# Side-chain edits at a nanobody interface with a DUF4387 protein

The surface covered by the binder on the DUF4387 domain-containing protein comprised a β-strand near the N-terminus, the short helix and loop preceding it, and a loop and helix from the C-terminal region. It offered both backbone groups for hydrogen bonding and nonpolar side chains for packing. All structures and binding outcomes described here were computed, and none was measured in an experiment.

Target sequence: MSKLVELASTIRSKNAGVDHITFDILFSDPAAYEQVKASHVLTPERVAGLYHVAPERVVRFVTFDPARAIKFTIRRDQPSGSPGEGDVMGSQQYAPLLDLEVSG

Starting nanobody sequence: EVQLVESGGGLVQPGGSLRLSCAASGFTFSDSWMSWVRQAPGKGLEWIGRILNEEYTQYNPSLKSLVTISRDNSKNTLYLQMNSLRAEDTATYYCAKGKDGIVTRNPLGNLEYWGQGTTVTVSS

Residues are numbered sequentially along each chain, without an antibody numbering scheme. In the starting model, the binder's CDR3 ran along target strand S9 to S13, while CDR1 and CDR2 faced the target between Q92 and L98. Each trial edited the best binder so far, termed the reference, and was compared with it.

## The target strand and its flanking loops

In trial 1, T104->H was predicted to be neutral, and the starting design remained the reference. Threonine and histidine alike only grazed target S9 and T10, so the exchange in CDR3 altered little at the interface.

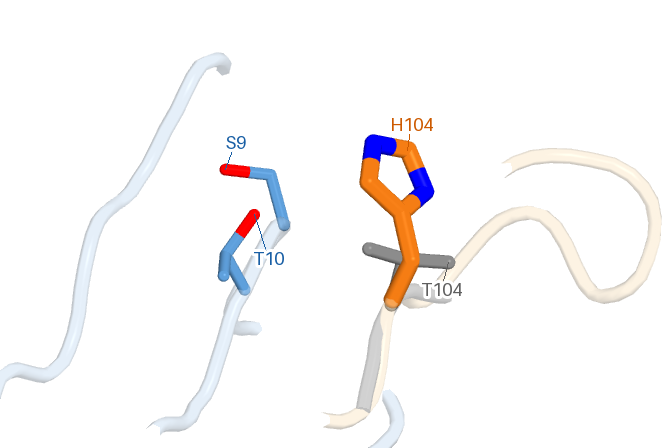
T104->H beside target S9 and T10, with the old side chain in gray, the new one in orange and target residues in blue. Each close-up shows one of several predicted models, with close polar atoms joined by dashes; the discussion ignores those that don't recur across predictions.

Trial 2, D31->S + Q58->F, scored below the reference. In CDR1, the backbone of D31 had donated or accepted a hydrogen bond with target Q92, while Q58 in CDR2 had scarcely reached target V5. The variant could not be placed reliably on the target, leaving the cause and the responsible edit unresolved.

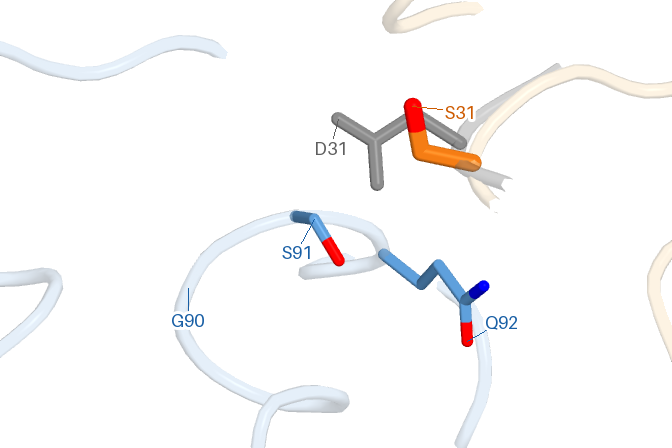
D31->S with target G90, S91 and Q92.

With L52->T + G101->L in trial 3, predicted affinity fell sharply. Binder L52 had rested against target Q92, and binder G101 had paired its backbone with that of target S13. No dependable binding geometry emerged for the variant. Threonine may have supplied too little packing, or leucine may have crowded a close backbone approach that glycine allowed, but the edits were not separated.

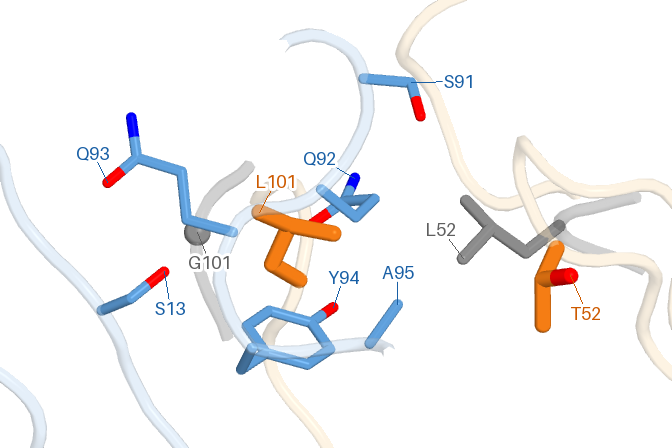
L52->T + G101->L laid onto the earlier design's pose, with target S13 and S91 to A95.

R105->W, in trial 4, was predicted to be strongly deleterious. The CDR3 arginine had lain against target E6 and S9, paired with the S9 backbone, and formed hydrogen bonds to target S28 and the L7 backbone. The variant's position was uncertain, but a rigid indole would plausibly be a poor substitute for a flexible side chain rich in hydrogen-bond donors.

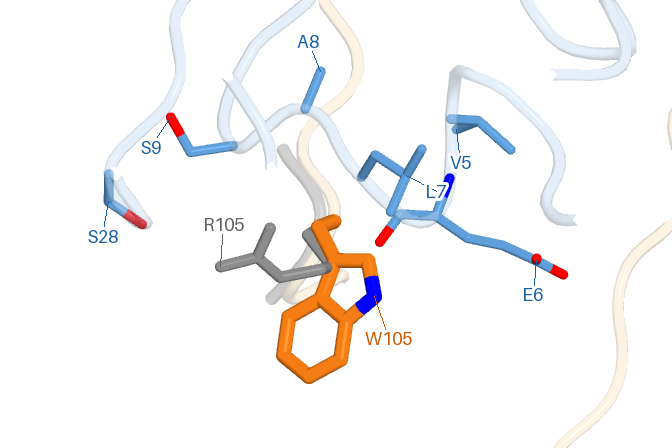
R105->W with target V5 to S9 and S28.

Trial 5 combined V103->F + R105->I and scored far below the reference. Binder V103 had paired with the backbone of target I11 and packed against I11 and Y94. The new contacts could not be modelled with confidence. Removal of the arginine's polar end was a plausible cause given trial 4, although the phenylalanine's share remained unknown.

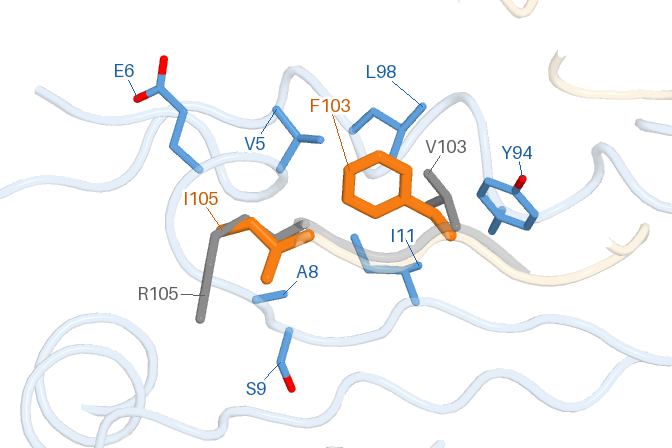
V103->F + R105->I with target V5, E6, S9, I11, Y94 and L98.

Predicted affinity was essentially unchanged by I102->E in trial 6, and the edit was not retained. Glutamate preserved isoleucine's packing against target T10 and R12 and its backbone hydrogen bond to target Y94, although binder V103 lost its packing on target I11. Placing a negative charge near the target arginine thus brought no evident net advantage.

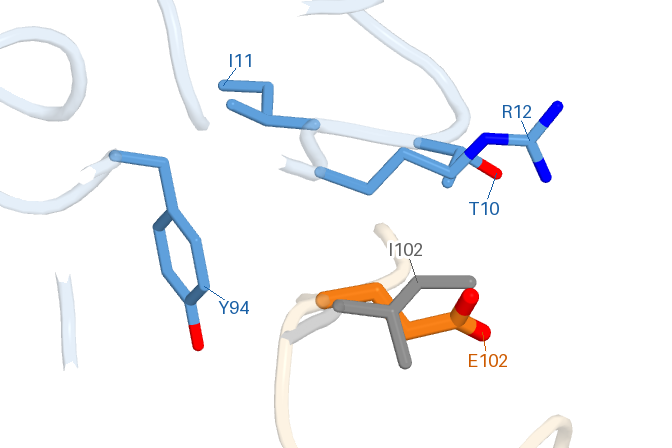
I102->E with target T10, I11, R12 and Y94.

## The surface between the strand and the helices

In trial 7, V103->W was predicted to be beneficial, and the variant became the reference. Tryptophan kept valine's backbone pairing with target I11 and its packing against I11 and Y94, while also reaching target V5 and L98. The larger ring probably helped by covering a nonpolar patch that spanned the strand and both helices.

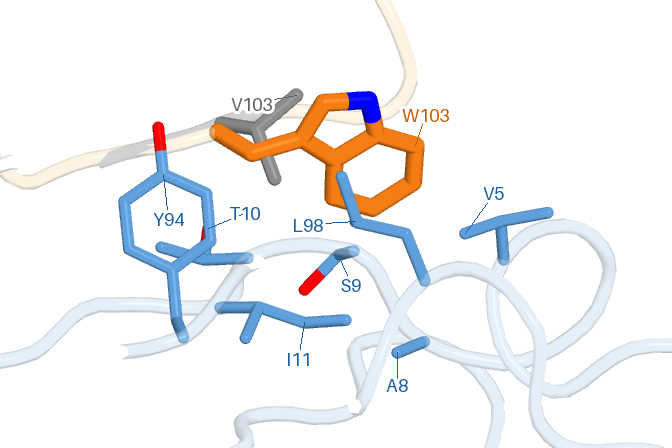
V103->W with target V5, A8 to I11, Y94 and L98.

The edit in trial 8, Y56->A, was expected to hurt. The CDR2 tyrosine had packed against target A95 and L98 and formed a hydrogen bond to the A95 backbone. Alanine merely brushed L98, which suggested that it was too short to engage this helix.

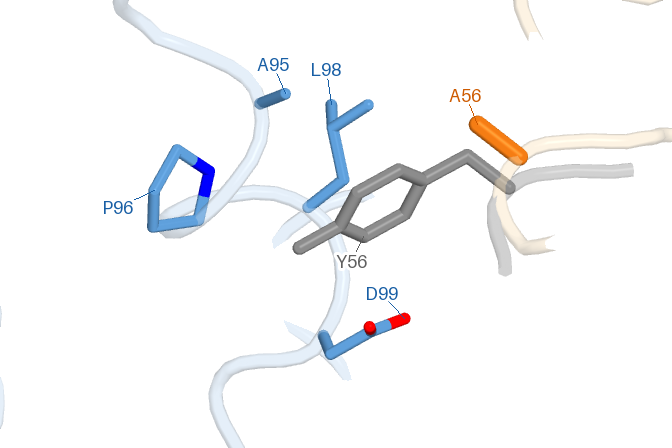
Y56->A with target A95, P96, L98 and D99.

With W33->L in trial 9, predicted affinity rose, and the edit joined V103->W in the reference. The CDR1 tryptophan had formed a hydrogen bond to target Y94 and packed against target L98, whereas leucine made only marginal contact with Y94. Binder L52 gained packing on target A95, but binder I102 lost its packing on target T10 and its backbone bond to Y94. These changes, mostly losses, did not readily explain the improvement.

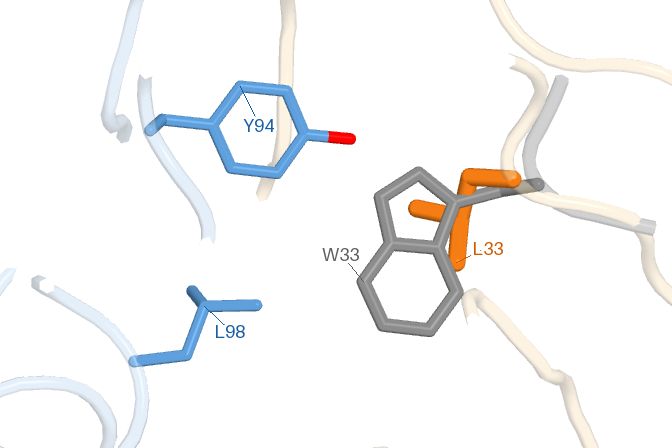
W33->L with target Y94 and L98.

Trial 10, W103->I, scored about level with the reference, which kept its tryptophan. Isoleucine maintained the backbone pairing and the packing against target I11, Y94 and L98, but not V5. Elsewhere, binder Y56 lost packing on target A95 and D99, and binder R105 exchanged a hydrogen bond to the target A8 backbone for one to S28. A medium-sized nonpolar residue apparently sufficed in this background.

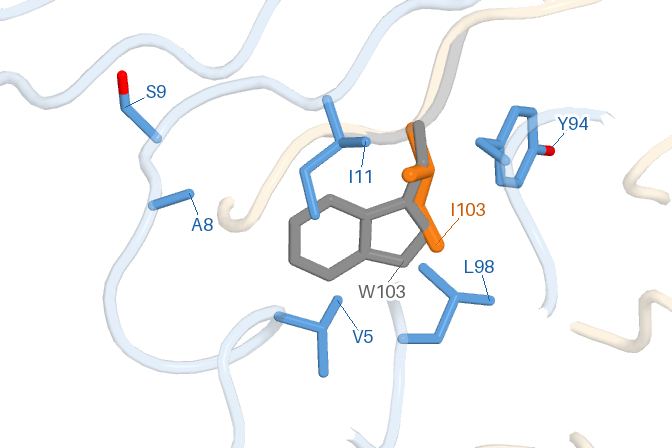
W103->I with target V5, I11, Y94 and L98.

## The loops bordering the site

D31->R was predicted to be neutral in trial 11 and was not carried forward. Aspartate had by then been packing against target S91, while arginine only skimmed target M89, G90 and Q93. Binder Y56 again lost packing on target A95 and D99. Tolerance of a charge reversal suggested that the negative charge here mattered little.

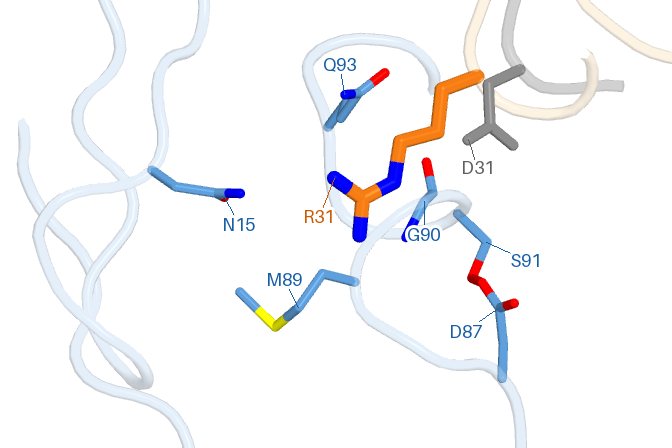
D31->R with target N15, D87, M89, G90, S91 and Q93.

Trial 12 introduced I102->V + R105->Y, and predicted affinity fell. Valine packed against target R12 as isoleucine had. Tyrosine retained the backbone pairing and packing with target S9, but lost arginine's packing on target E6 and its hydrogen bonds to the L7 and A8 backbones. The contacts pointed to binder position 105, although the paired edits prevented a firm attribution.

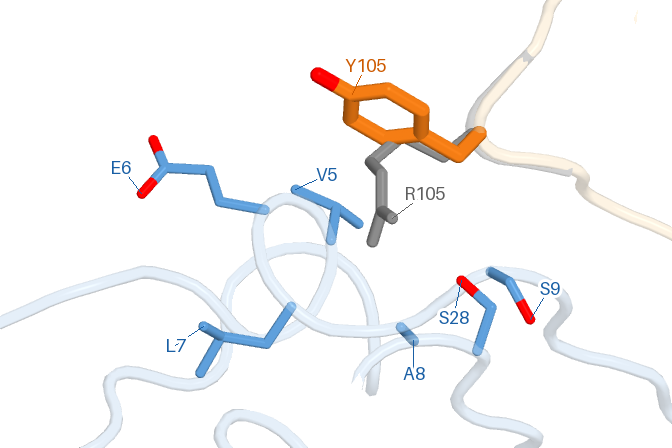
R105->Y with target V5 to S9 and S28.

## The C-terminal helix and the adjoining strand

In trial 13, Y56->L scored below the reference. Leucine still packed against target L98, but lacked tyrosine's packing on target A95 and D99 and its hydrogen bond to the A95 backbone. Together with the alanine result, this suggested that nonpolar character alone could not replace the ring's reach or its hydroxyl group.

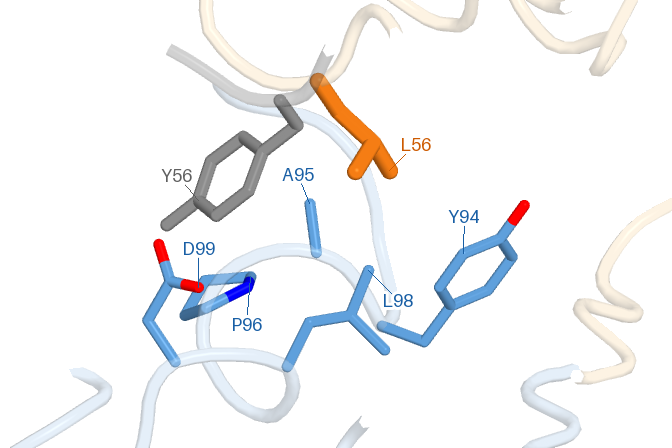
Y56->L with target Y94, A95, P96, L98 and D99.

W103->V, which restored the starting residue in trial 14, was predicted to be deleterious. Valine kept the contacts with target I11 and Y94 but gave up V5 and L98. Binder Y56 also lost packing on target A95, and binder R105 traded its bond to the target A8 backbone for one to S28. The result mirrored trial 7 and supported the inference that broader coverage of the patch was favored.

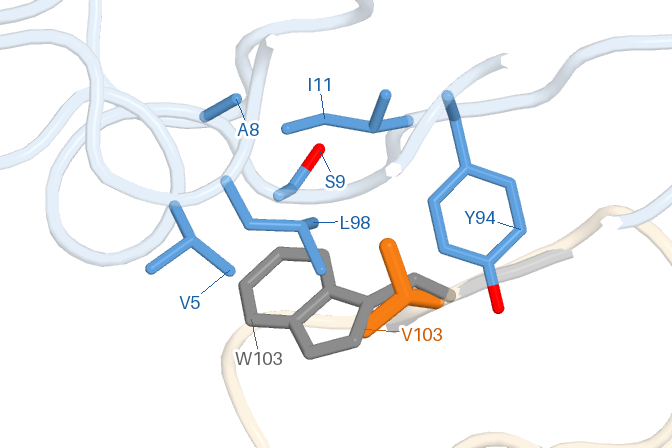
W103->V with target V5, I11, Y94 and L98.

The pair in trial 15, T57->I + T104->H, was expected to help, and both edits entered the reference. Neither residue at CDR2 position 57 contacted the target consistently, and histidine, like threonine, touched target S9 and T10 only lightly. Binder R105 gained a hydrogen bond to the target E6 backbone, while binder Y56 lost packing on target A95 and D99. An indirect effect on loop conformation was possible, but neither edit could be credited: T104->H had been neutral in an earlier background, and T57->I was never tested alone.

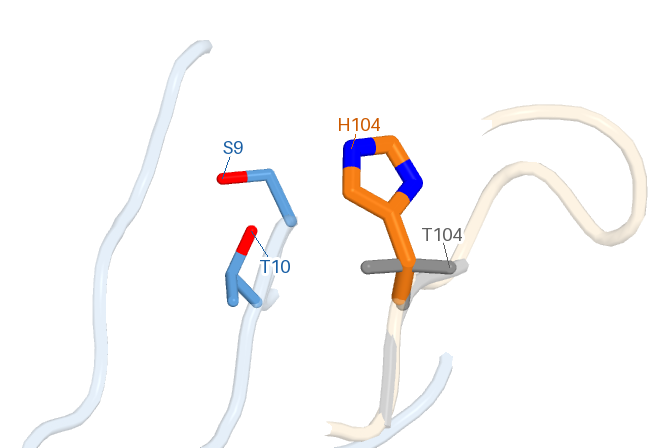
T104->H with target S9 and T10.

When trial 16 applied W103->I to this reference, predicted affinity fell. Isoleucine preserved the backbone pairing and the packing against target I11, Y94 and L98, but lost tryptophan's contacts with target V5 and T10. Binder S30 lost its backbone hydrogen bond to target Q92, and binder R105 lost bonds to the target E6 and A8 backbones while gaining one to S28. The same edit had been neutral in trial 10, so its cost appeared to depend on the surrounding binder residues.

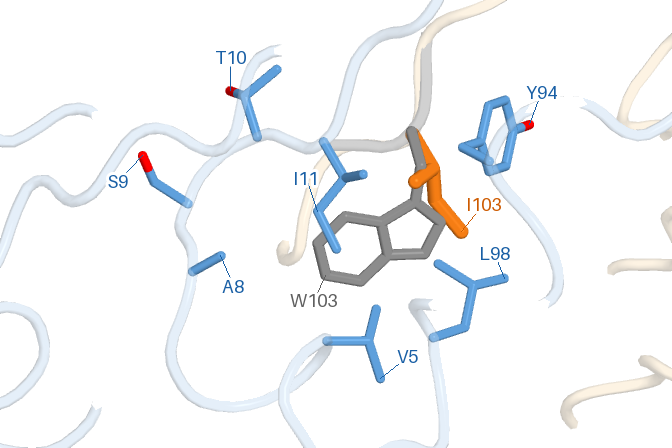
W103->I with target V5, A8 to I11, Y94 and L98.

## The interface as a whole

The best design came from trial 15 and carried W33->L + T57->I + V103->W + T104->H. It scored far above the starting design, and its interface was predicted with moderate confidence.

Final nanobody sequence: EVQLVESGGGLVQPGGSLRLSCAASGFTFSDSLMSWVRQAPGKGLEWIGRILNEEYIQYNPSLKSLVTISRDNSKNTLYLQMNSLRAEDTATYYCAKGKDGIWHRNPLGNLEYWGQGTTVTVSS

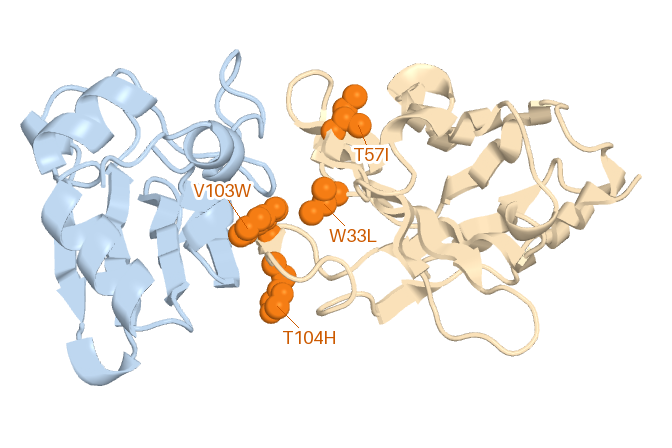
The final complex, with the target in pale blue, the binder in pale orange and side chains that differ from the start as orange spheres.

The predictions favored a binder whose CDR3 backbone paired with the target strand, joining G101, W103 and R105 to target S13, I11 and S9, respectively. Binder position 103 was best served by a large nonpolar side chain, most consistently tryptophan, covering target V5, I11, Y94 and L98. Position 105 favored arginine, which bonded to the target backbone from E6 to A8. Facing the C-terminal helix, tyrosine was preferred at binder position 56, and leucine over tryptophan at 33. I57 and H104 were supported only as a pair, while binder positions 31 and 102 tolerated the charge changes tested.

The predictions argued against shrinking binder position 103 to valine, shortening Y56 to an aliphatic residue, or replacing R105 with an aromatic or nonpolar one. On the weaker evidence of paired edits, they also favored keeping binder L52 and G101 and avoiding D31->S + Q58->F.